Scientist: This site on the Lactobacillus bacteriophage Gp15 protein mixes helical leucines with charged side chains and loop backbone, so a binder must cover greasy surface while satisfying polar groups.

The target is: MLSLTNDGPTAVFWHGKTYSLDLAFDRVLLFFQLIEDDSLSSNEKTLQAIQIFLGRKNESIDHLLGRLPKDDSFFNRVFGLIQREIRDEPYGRYEDADDINDSVSSDRIFDYQRDAGAIYASFWQDYGIDLHKQIGRLQWCEFKALFDGLSSKTYFKKIIEIRQKEINSDMSSEEKTDILDAQRYFALKDPRIEQIKNNAASLASMFGVKKGGK

Our starting nanobody, numbered sequentially, is: QVQLQESGGGLVQAGGSLRLSCTTSGFYIDLFPLSWFRQAPGEEREFVGEIIDPLGNTRYADSVKGRFTISRDNAKNTFYLQMNSLKTEDTAVYYCARTRPKRGGVVTLGDANPWGQGTQVTVSS

Here is the predicted structure of the unmutated complex.
């Protein structure tokens, strides 16, 4: 949790010892990629997450695990803390509340990877912050607060506005077409769907199958 | 889908240097250990080194420690083997591979899938 009166590290206190976590924004973003990966097992993801948040430079996994408690309850507390820090919602989850006019969309509105350029540019635009120079430094709680505070004039927020624009009957055919074209251009693409399309194209090339019209 | 391709092999004089590249696709390069192996004629493939974890920690076979360095460029989906102070016994086909995360122990051939196609390195005396 971000605190204006305490900038101490995120840590677990366990049986008289303090175990510091590194929740720099770039490590949290890497963790999001890890969660979404389809090829690693649950145990392998857990091992990678321990290295991401508890590991040190020039440290083997054996050394890392050797200096940590062996108790599963320790790791449950570590991951519980990580989850709370990542899902920090100080004003509640208004978007997830029962909304009479919204069937509660769980659809992703943005993607940190797909929108990385827009987010990077928007941090420059609003704050004068070079996120590349903040790698390993800017903590997730600070990044998230700044990210949520991006102004409506930023490139990222304009993309979000386009994705969320609703078509209504007061709009001309030209307005509707313009909105739909912009939404198509900025649409988020599922990486798995994109990979399937690439495989289909590769297979077609391999066997000489021709699609109608180039 | 998951693909790895080596490049940068060639002929080099003993004492020289060479940099191999492994370009990857179909997975996030930070999430997996990435390894280099080599195979001399008539020998089994042997471990050279790996970049072990998302933080970029590395380890090497004793025969190459201090001479070889592994690095990663996530923006290019590429990892590298910088080989310095080359010896004639470094002559081999070099393979890059993705390896499964595991708690420890020696990286084995069974840990690696998929493999690159290999690139020849020849060190002349």
């Amino acid at each position: 949790m971000l605190s204006l009166t305490n900038d101490g590290p995120t840590a677990v206190f366990w049986h008289g010892k303090t175990y510091s976590l590194d929740l720099a924004f770039d490590r949290v973003l890497l963790f999001f990629q890890l969660i979404e990966d389809d090829s690693l097992s649950s145990n392998e993801k857990t091992l990678q997450a321990i290295q991401i948040f508890l590991g040190r430079k020039n440290e083997s996994i054996d050394h890392l695990l050797g200096r940590l408690p062996k108790d599963d309850s320790f790791f449950n507390r570590v991951f519980g803390l990580i989850q709370r820090e990542i899902r920090d919602e100080p004003y509640g989850r208004y978007e997830d509340a029962d909304d009479i006019n919204d069937s509660v969309s769980s659809d992703r509105i943005f993607d940190y990877q797909r929108d990385a350029g827009a987010i990077y540019a928007s941090f420059w635009q609003d704050y004068g912050i070079d996120l590349h120079k903040q790698i390993g430094r800017l903590q997730w709680c600070e990044f998230k607060a700044l990210f949520d505070g991006l102004s409506s004039k930023t490139y990222f927020k304009k993309i979000i506005e386009i994705r969320q624009k609703e078509i209504n009957s007061d709009m001309s055919s030209e307005e509707k077409t313009d909105i739909l074209d912009a939404q198509r251009y900025f649409a988020l693409k599922d990486p798995r769907i994109e990979q399937i399309k690439n495989n289909a194209a590769s297979l077609a090339s391999m066997f000489g199958v021709k699609k109608g019209g180039k | 889908q998951v693909q790895l391709q080596e490049s940068g092999g060639g002929l080099v004089q003993a004492g020289g240097s060479l940099r191999l590249s492994c370009t990857t696709s179909g997975f996030y390069i930070d999430l997996f250990p990435l390894s280099w192996f080599r195979q001399a004629p008539g020998e089994e493939r042997e471990f050279v080194g790996e970049i072990i974890d998302p933080l970029g920690n590395t380890r090497y076979a004793d025969s190459v420690k201090g001479r070889f360095t592994i690095s990663r460029d996530n923006a290019k989906n590429t990892f590298y083997l910088q080989m310095n102070s080359l010896k004639t016994e470094d002559t081999a086909v070099y393979y890059c591979a993705r390896t499964r995360p595991k708690r420890g122990g020696v990286v084995t051939l069974g840990d690696a899938n998929p493999w690159g196609q290999g690139t020849q390195v020849t060190v002349s005396s």

Colleague: The structures and binding changes are all computed, not measured in the lab.

Scientist: True or false: I52L with R103V changes binding very little.

Colleague: False; predicted binding deteriorates sharply. In CDR2, I52 grazes target Q51, while R103 in CDR3 rests against target L65. The variant has no reliable pose, and either change could be responsible. The start remains our template, the best design so far.

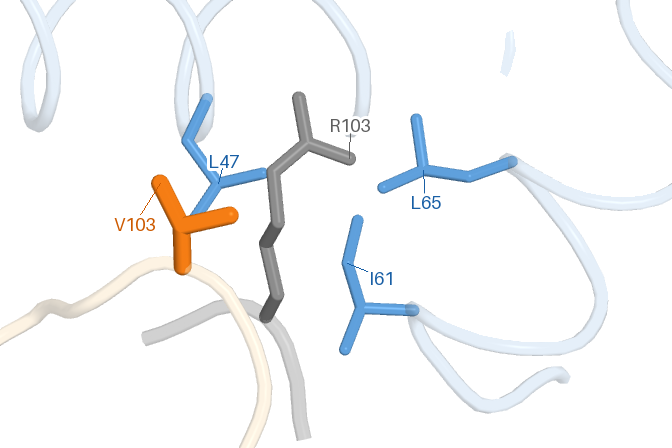
R103V overlaid on the template's pose near target L47, I61 and L65, with the old side chain gray, the new orange and target residues blue. Each close-up shows one of several predicted models, with close polar atoms joined by dashes; a bond that most other predictions lack is treated as absent in the text.

Scientist: Does K102R make it bind better?

Colleague: Yes, predicted binding goes up, and this becomes the template. Lysine and arginine at this CDR3 position both just brush target L47 and I61, so the contacts don't explain the gain.

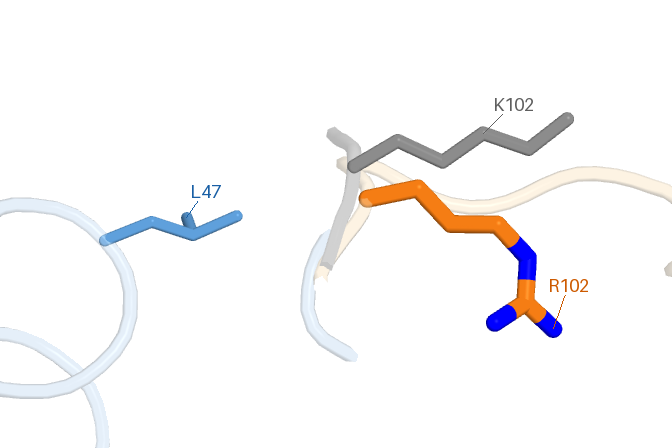
K102R beside target L47.

Scientist: Could G56E give a tighter hold?

Colleague: No, a much looser one is predicted. Neither residue at this CDR2 position keeps a target contact. Binder F32 and N57 gain packing against target D37 and E59 respectively, while binder P54 leaves target Q48 and binder L55 loses its backbone hydrogen bond to target K57. Perhaps the loop needs glycine's backbone freedom.

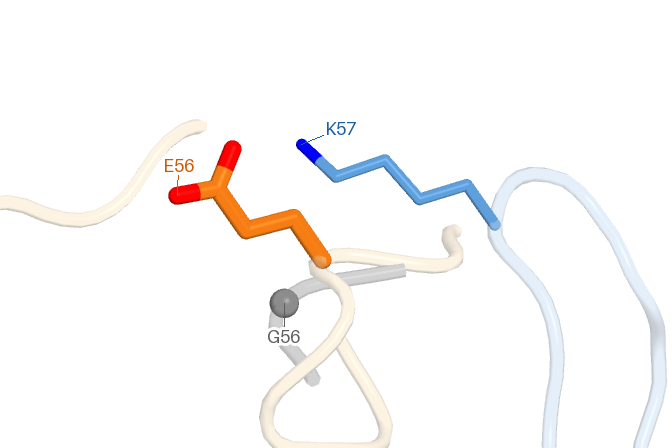
G56E beside target K57.

Scientist: Does V106R cost us anything?

Colleague: No cost; predicted binding holds about level. Neither side chain at this CDR3 position steadily touches the target. The template keeps valine.

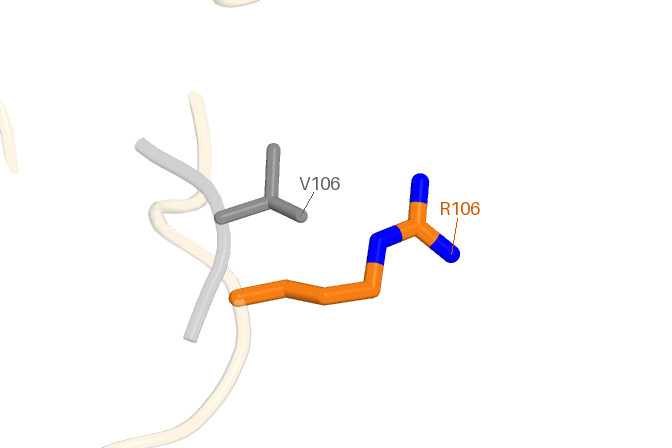
V106R, with no target residue close enough to draw.

Scientist: What's the verdict on D53G with R100I?

Colleague: Unfavorable: much weaker predicted binding, with no dependable pose. D53 in CDR2 lies against target Q51. R100 in CDR3 forms a salt bridge with target E44 and hydrogen-bonds to the backbone of target S39. Isoleucine's side chain can do neither, though D53G may also contribute.

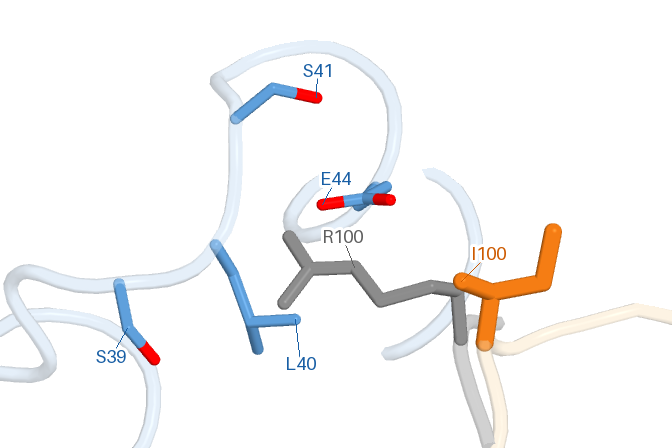
R100I overlaid on the template's pose near target S39, L40, S41 and E44.

Scientist: True or false: L55W changes binding very little.

Colleague: True, as modelled. L55 in CDR2 touches target R27, G55 and R56. Tryptophan keeps those, adds packing against target D22 and K57, and trades the hydrogen bond to target K57 for one to target Q51's backbone. Binder P54 loses target Q48. These shifts may cancel, and the template stays.

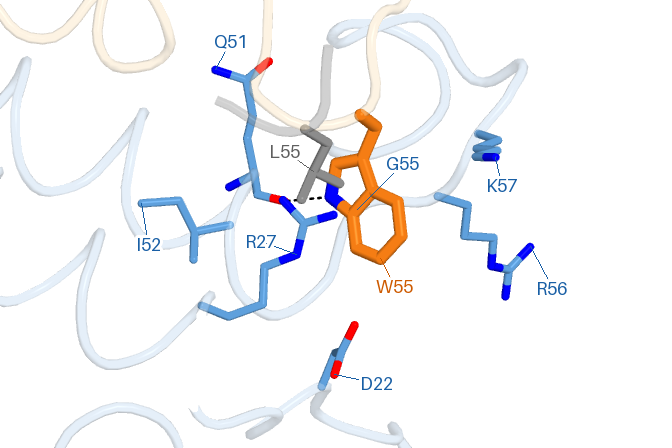
L55W among target D22, R27, Q51, G55, R56 and K57.

Scientist: Does P54L with R103Y improve binding?

Colleague: No, it is predicted to bind far worse. P54 in CDR2 nestles against target Q48, Q51 and I52, and binder R103 meets target L65. Leucine or the rigid tyrosine ring might fit poorly, but no credible pose emerges to tell us.

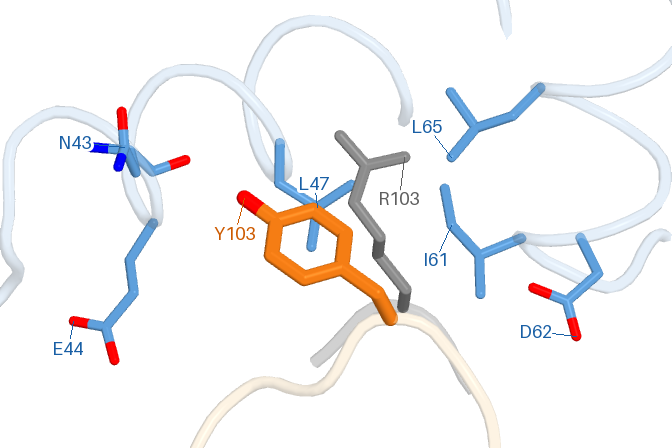
R103Y overlaid on the template's pose near target L47, I61, D62 and L65.

Scientist: Could P54N with V106R tighten the hold?

Colleague: Yes, a tighter hold is predicted, and both enter the template. Binder N54 keeps target I52 and exchanges target Q48 and Q51 for L30. Binder D53 loses target Q51, and binder L55 now leans on target K57 instead of hydrogen-bonding to it. Binder R106 makes no lasting contact and changes little alone, so P54N probably drives the gain, perhaps by letting CDR2 resettle.

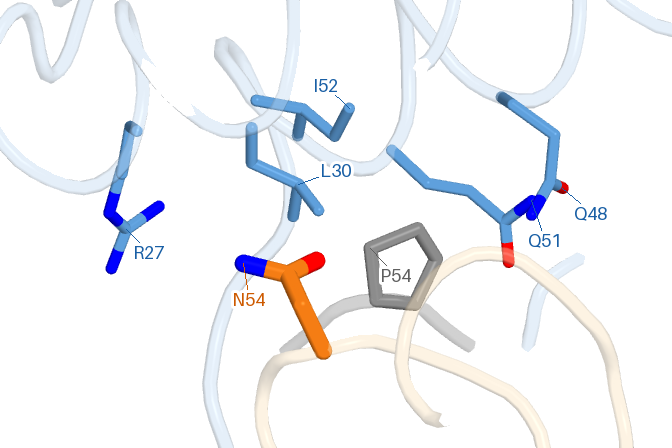
P54N among target R27, L30, Q48, Q51 and I52.

Scientist: Does Y28F with N57S cost us anything?

Colleague: Yes, much of the predicted binding is lost, leaving no reliable pose. In this template, Y28 in CDR1 lies against target Q33 and Q113 and hydrogen-bonds to target Q113 and R192. N57 in CDR2 touches target K57 and hydrogen-bonds to the target backbone at R56, N58 and E59. Phenylalanine lacks the hydroxyl and serine is shorter, so either could break polar links.

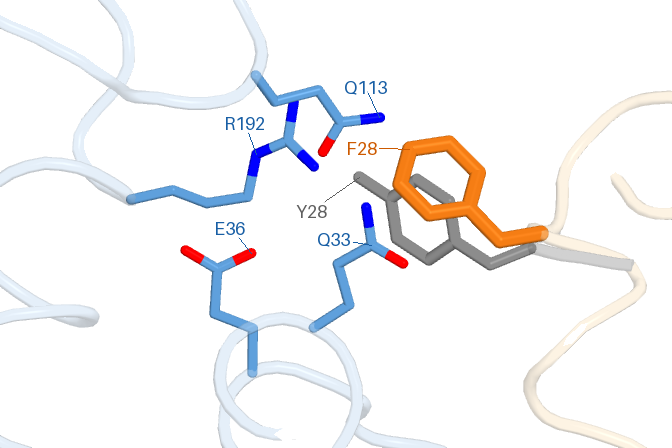
Y28F overlaid on the template's pose near target Q33, E36, Q113 and R192.

Scientist: What's the verdict on N57P with R100G?

Colleague: Unfavorable: far weaker computed binding, and an uncertain pose. Proline cannot donate hydrogen bonds to the target's R56 to E59 loop, and glycine has nothing to pair with target E44. Both polar anchors are presumably gone.

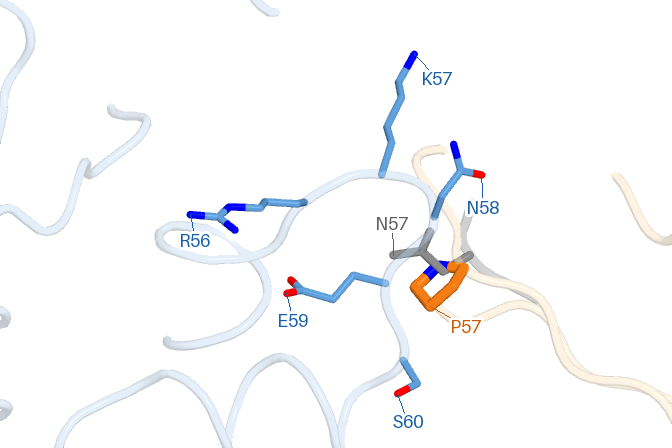
N57P overlaid on the template's pose near target R56 through S60.

Scientist: True or false: Y28N with N57F changes binding very little.

Colleague: False; modelled binding deteriorates greatly, with no settled placement. Asparagine may fall short of target Q33 and Q113, which tyrosine reaches, while phenylalanine has no amide to offer the backbone around target N58. Their effects can't be separated.

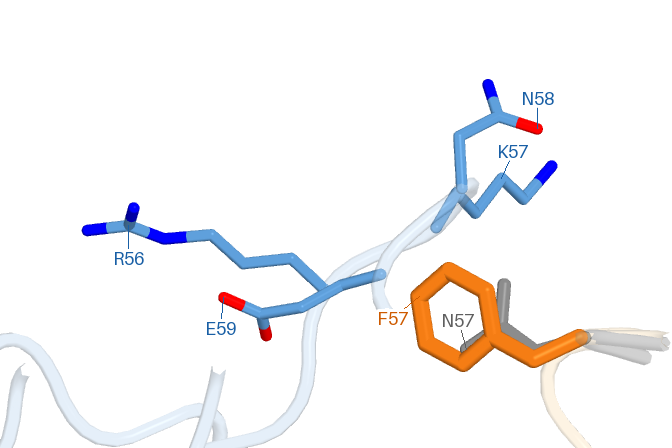
N57F overlaid on the template's pose near target R56 through E59.

Scientist: Does R100S with P101H bind better?

Colleague: No, far worse in the prediction, and the pose is unresolved. Serine cannot replace arginine's salt bridge to target E44. P101 in CDR3 fits against target L40, E44 and Q48, and histidine could crowd that spot or loosen the loop.

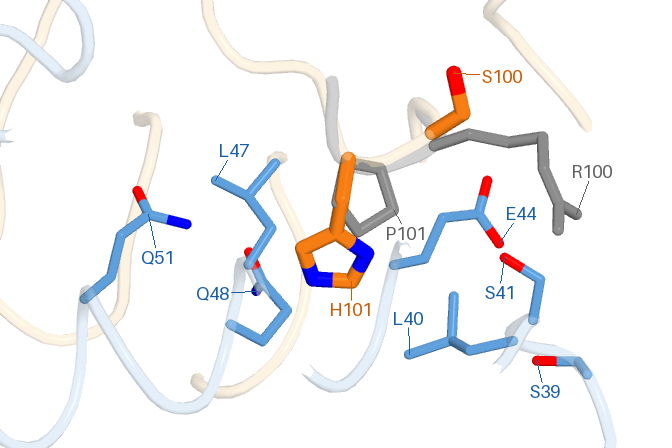
R100S and P101H overlaid on the template's pose near target S39, L40, E44 and Q48.

Scientist: Could Y28F with N57G give a tighter hold?

Colleague: No, the expected hold is far looser, without a trustworthy pose. The binder keeps a ring that could meet target Q33, but loses tyrosine's hydroxyl and the amide facing the target's loop backbone. With position 57 changed too, the hydroxyl's own worth is unknown.

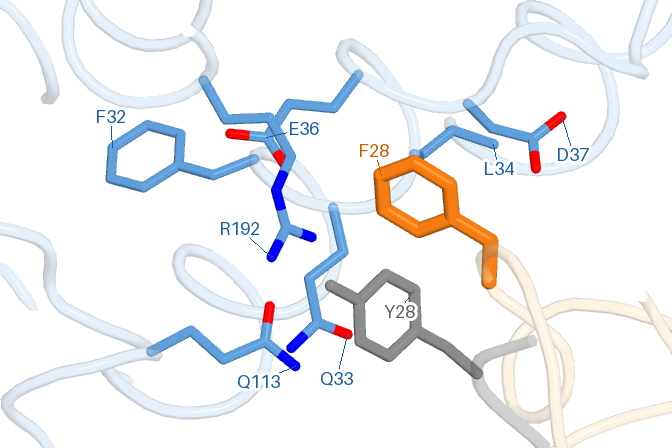
Y28F overlaid on the template's pose near target Q33, D37, Q113 and R192.

Scientist: Does R100L cost us anything?

Colleague: Yes, predicted binding falls steeply, and no convincing pose remains. This change stands alone, so it isolates binder R100. Leucine offers hydrocarbon but no charge for target E44 or side-chain donor for target S39, suggesting that arginine's long reach and polar tip matter.

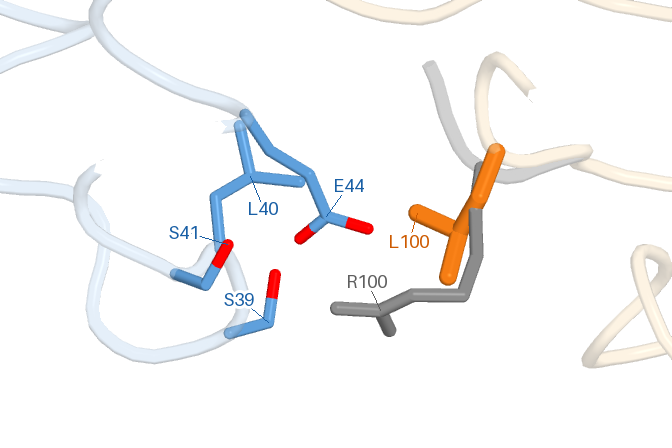
R100L overlaid on the template's pose near target S39, L40, S41 and E44.

Scientist: What's the verdict on Y28H with L55D?

Colleague: Unfavorable: much weaker modelled binding, with no clear pose. Histidine may not reach tyrosine's partners, target Q113 and R192. Binder L55 lies along target G55, R56 and K57, and aspartate may cover that surface poorly despite the positive charges nearby. Either could account for the drop.

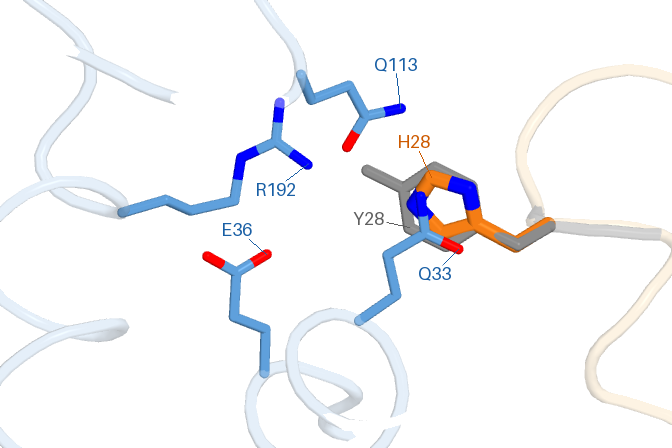
Y28H overlaid on the template's pose near target Q33, E36, Q113 and R192.

Scientist: True or false: D30A with G104S changes binding very little.

Colleague: False; predicted binding improves, and both join the template. In CDR1, alanine touches target L30 just as aspartate does, and a methyl plausibly suits leucine better than a charge. In CDR3, G104's backbone hydrogen bond to target D62 disappears, and serine makes no steady contact. Neither change can be credited alone.

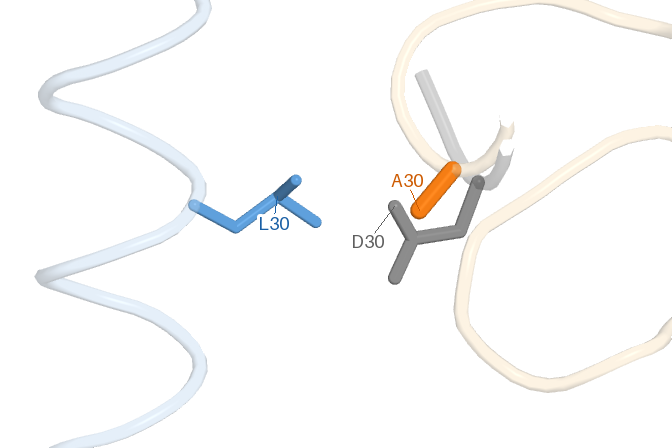
D30A beside target L30.

Scientist: Which design comes out best overall?

Colleague: The one carrying D30A, P54N, K102R, G104S and V106R: QVQLQESGGGLVQAGGSLRLSCTTSGFYIALFPLSWFRQAPGEEREFVGEIIDNLGNTRYADSVKGRFTISRDNAKNTFYLQMNSLKTEDTAVYYCARTRPRRSGRVTLGDANPWGQGTQVTVSS

It is predicted to bind far better than the start, with moderate confidence in its interface. There, binder Y28 hydrogen-bonds to target Q33, and binder D53 again touches target Q51.

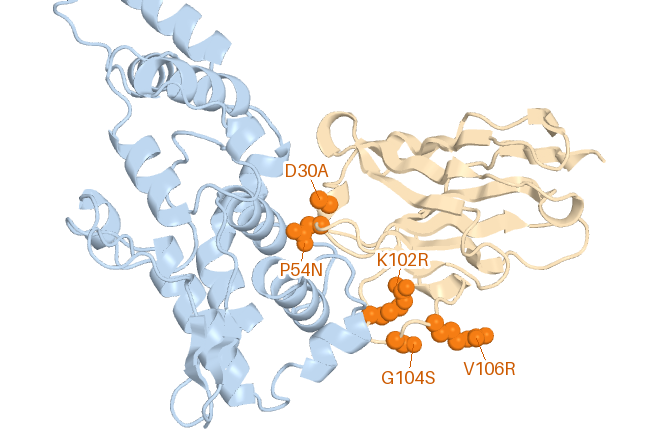
The final complex, target pale blue and binder pale orange, with side chains that differ from the start as orange spheres.

Scientist: So what does this target want from a binder?

Colleague: The predictions favor polar anchors around a nonpolar patch. The clearest anchor is binder R100, reaching target E44 and S39. They also favor binder N57's amide against the target's R56 to E59 backbone, binder Y28 against target Q33 and Q113, and compact binder P101 beside target L40, though that evidence comes from paired changes. Binder L31 and F32, never varied, cover target L30, L34 and L40.

Elsewhere on the binder, the predictions favor arginine at 102, probably asparagine at 54, and possibly a small uncharged residue at 30. Position 55 accepts leucine or tryptophan, and 106 valine or arginine. They argue against glutamate at 56 and against stripping the polar groups from 100 or 57, and they suggest caution about replacing R103 beside target L65.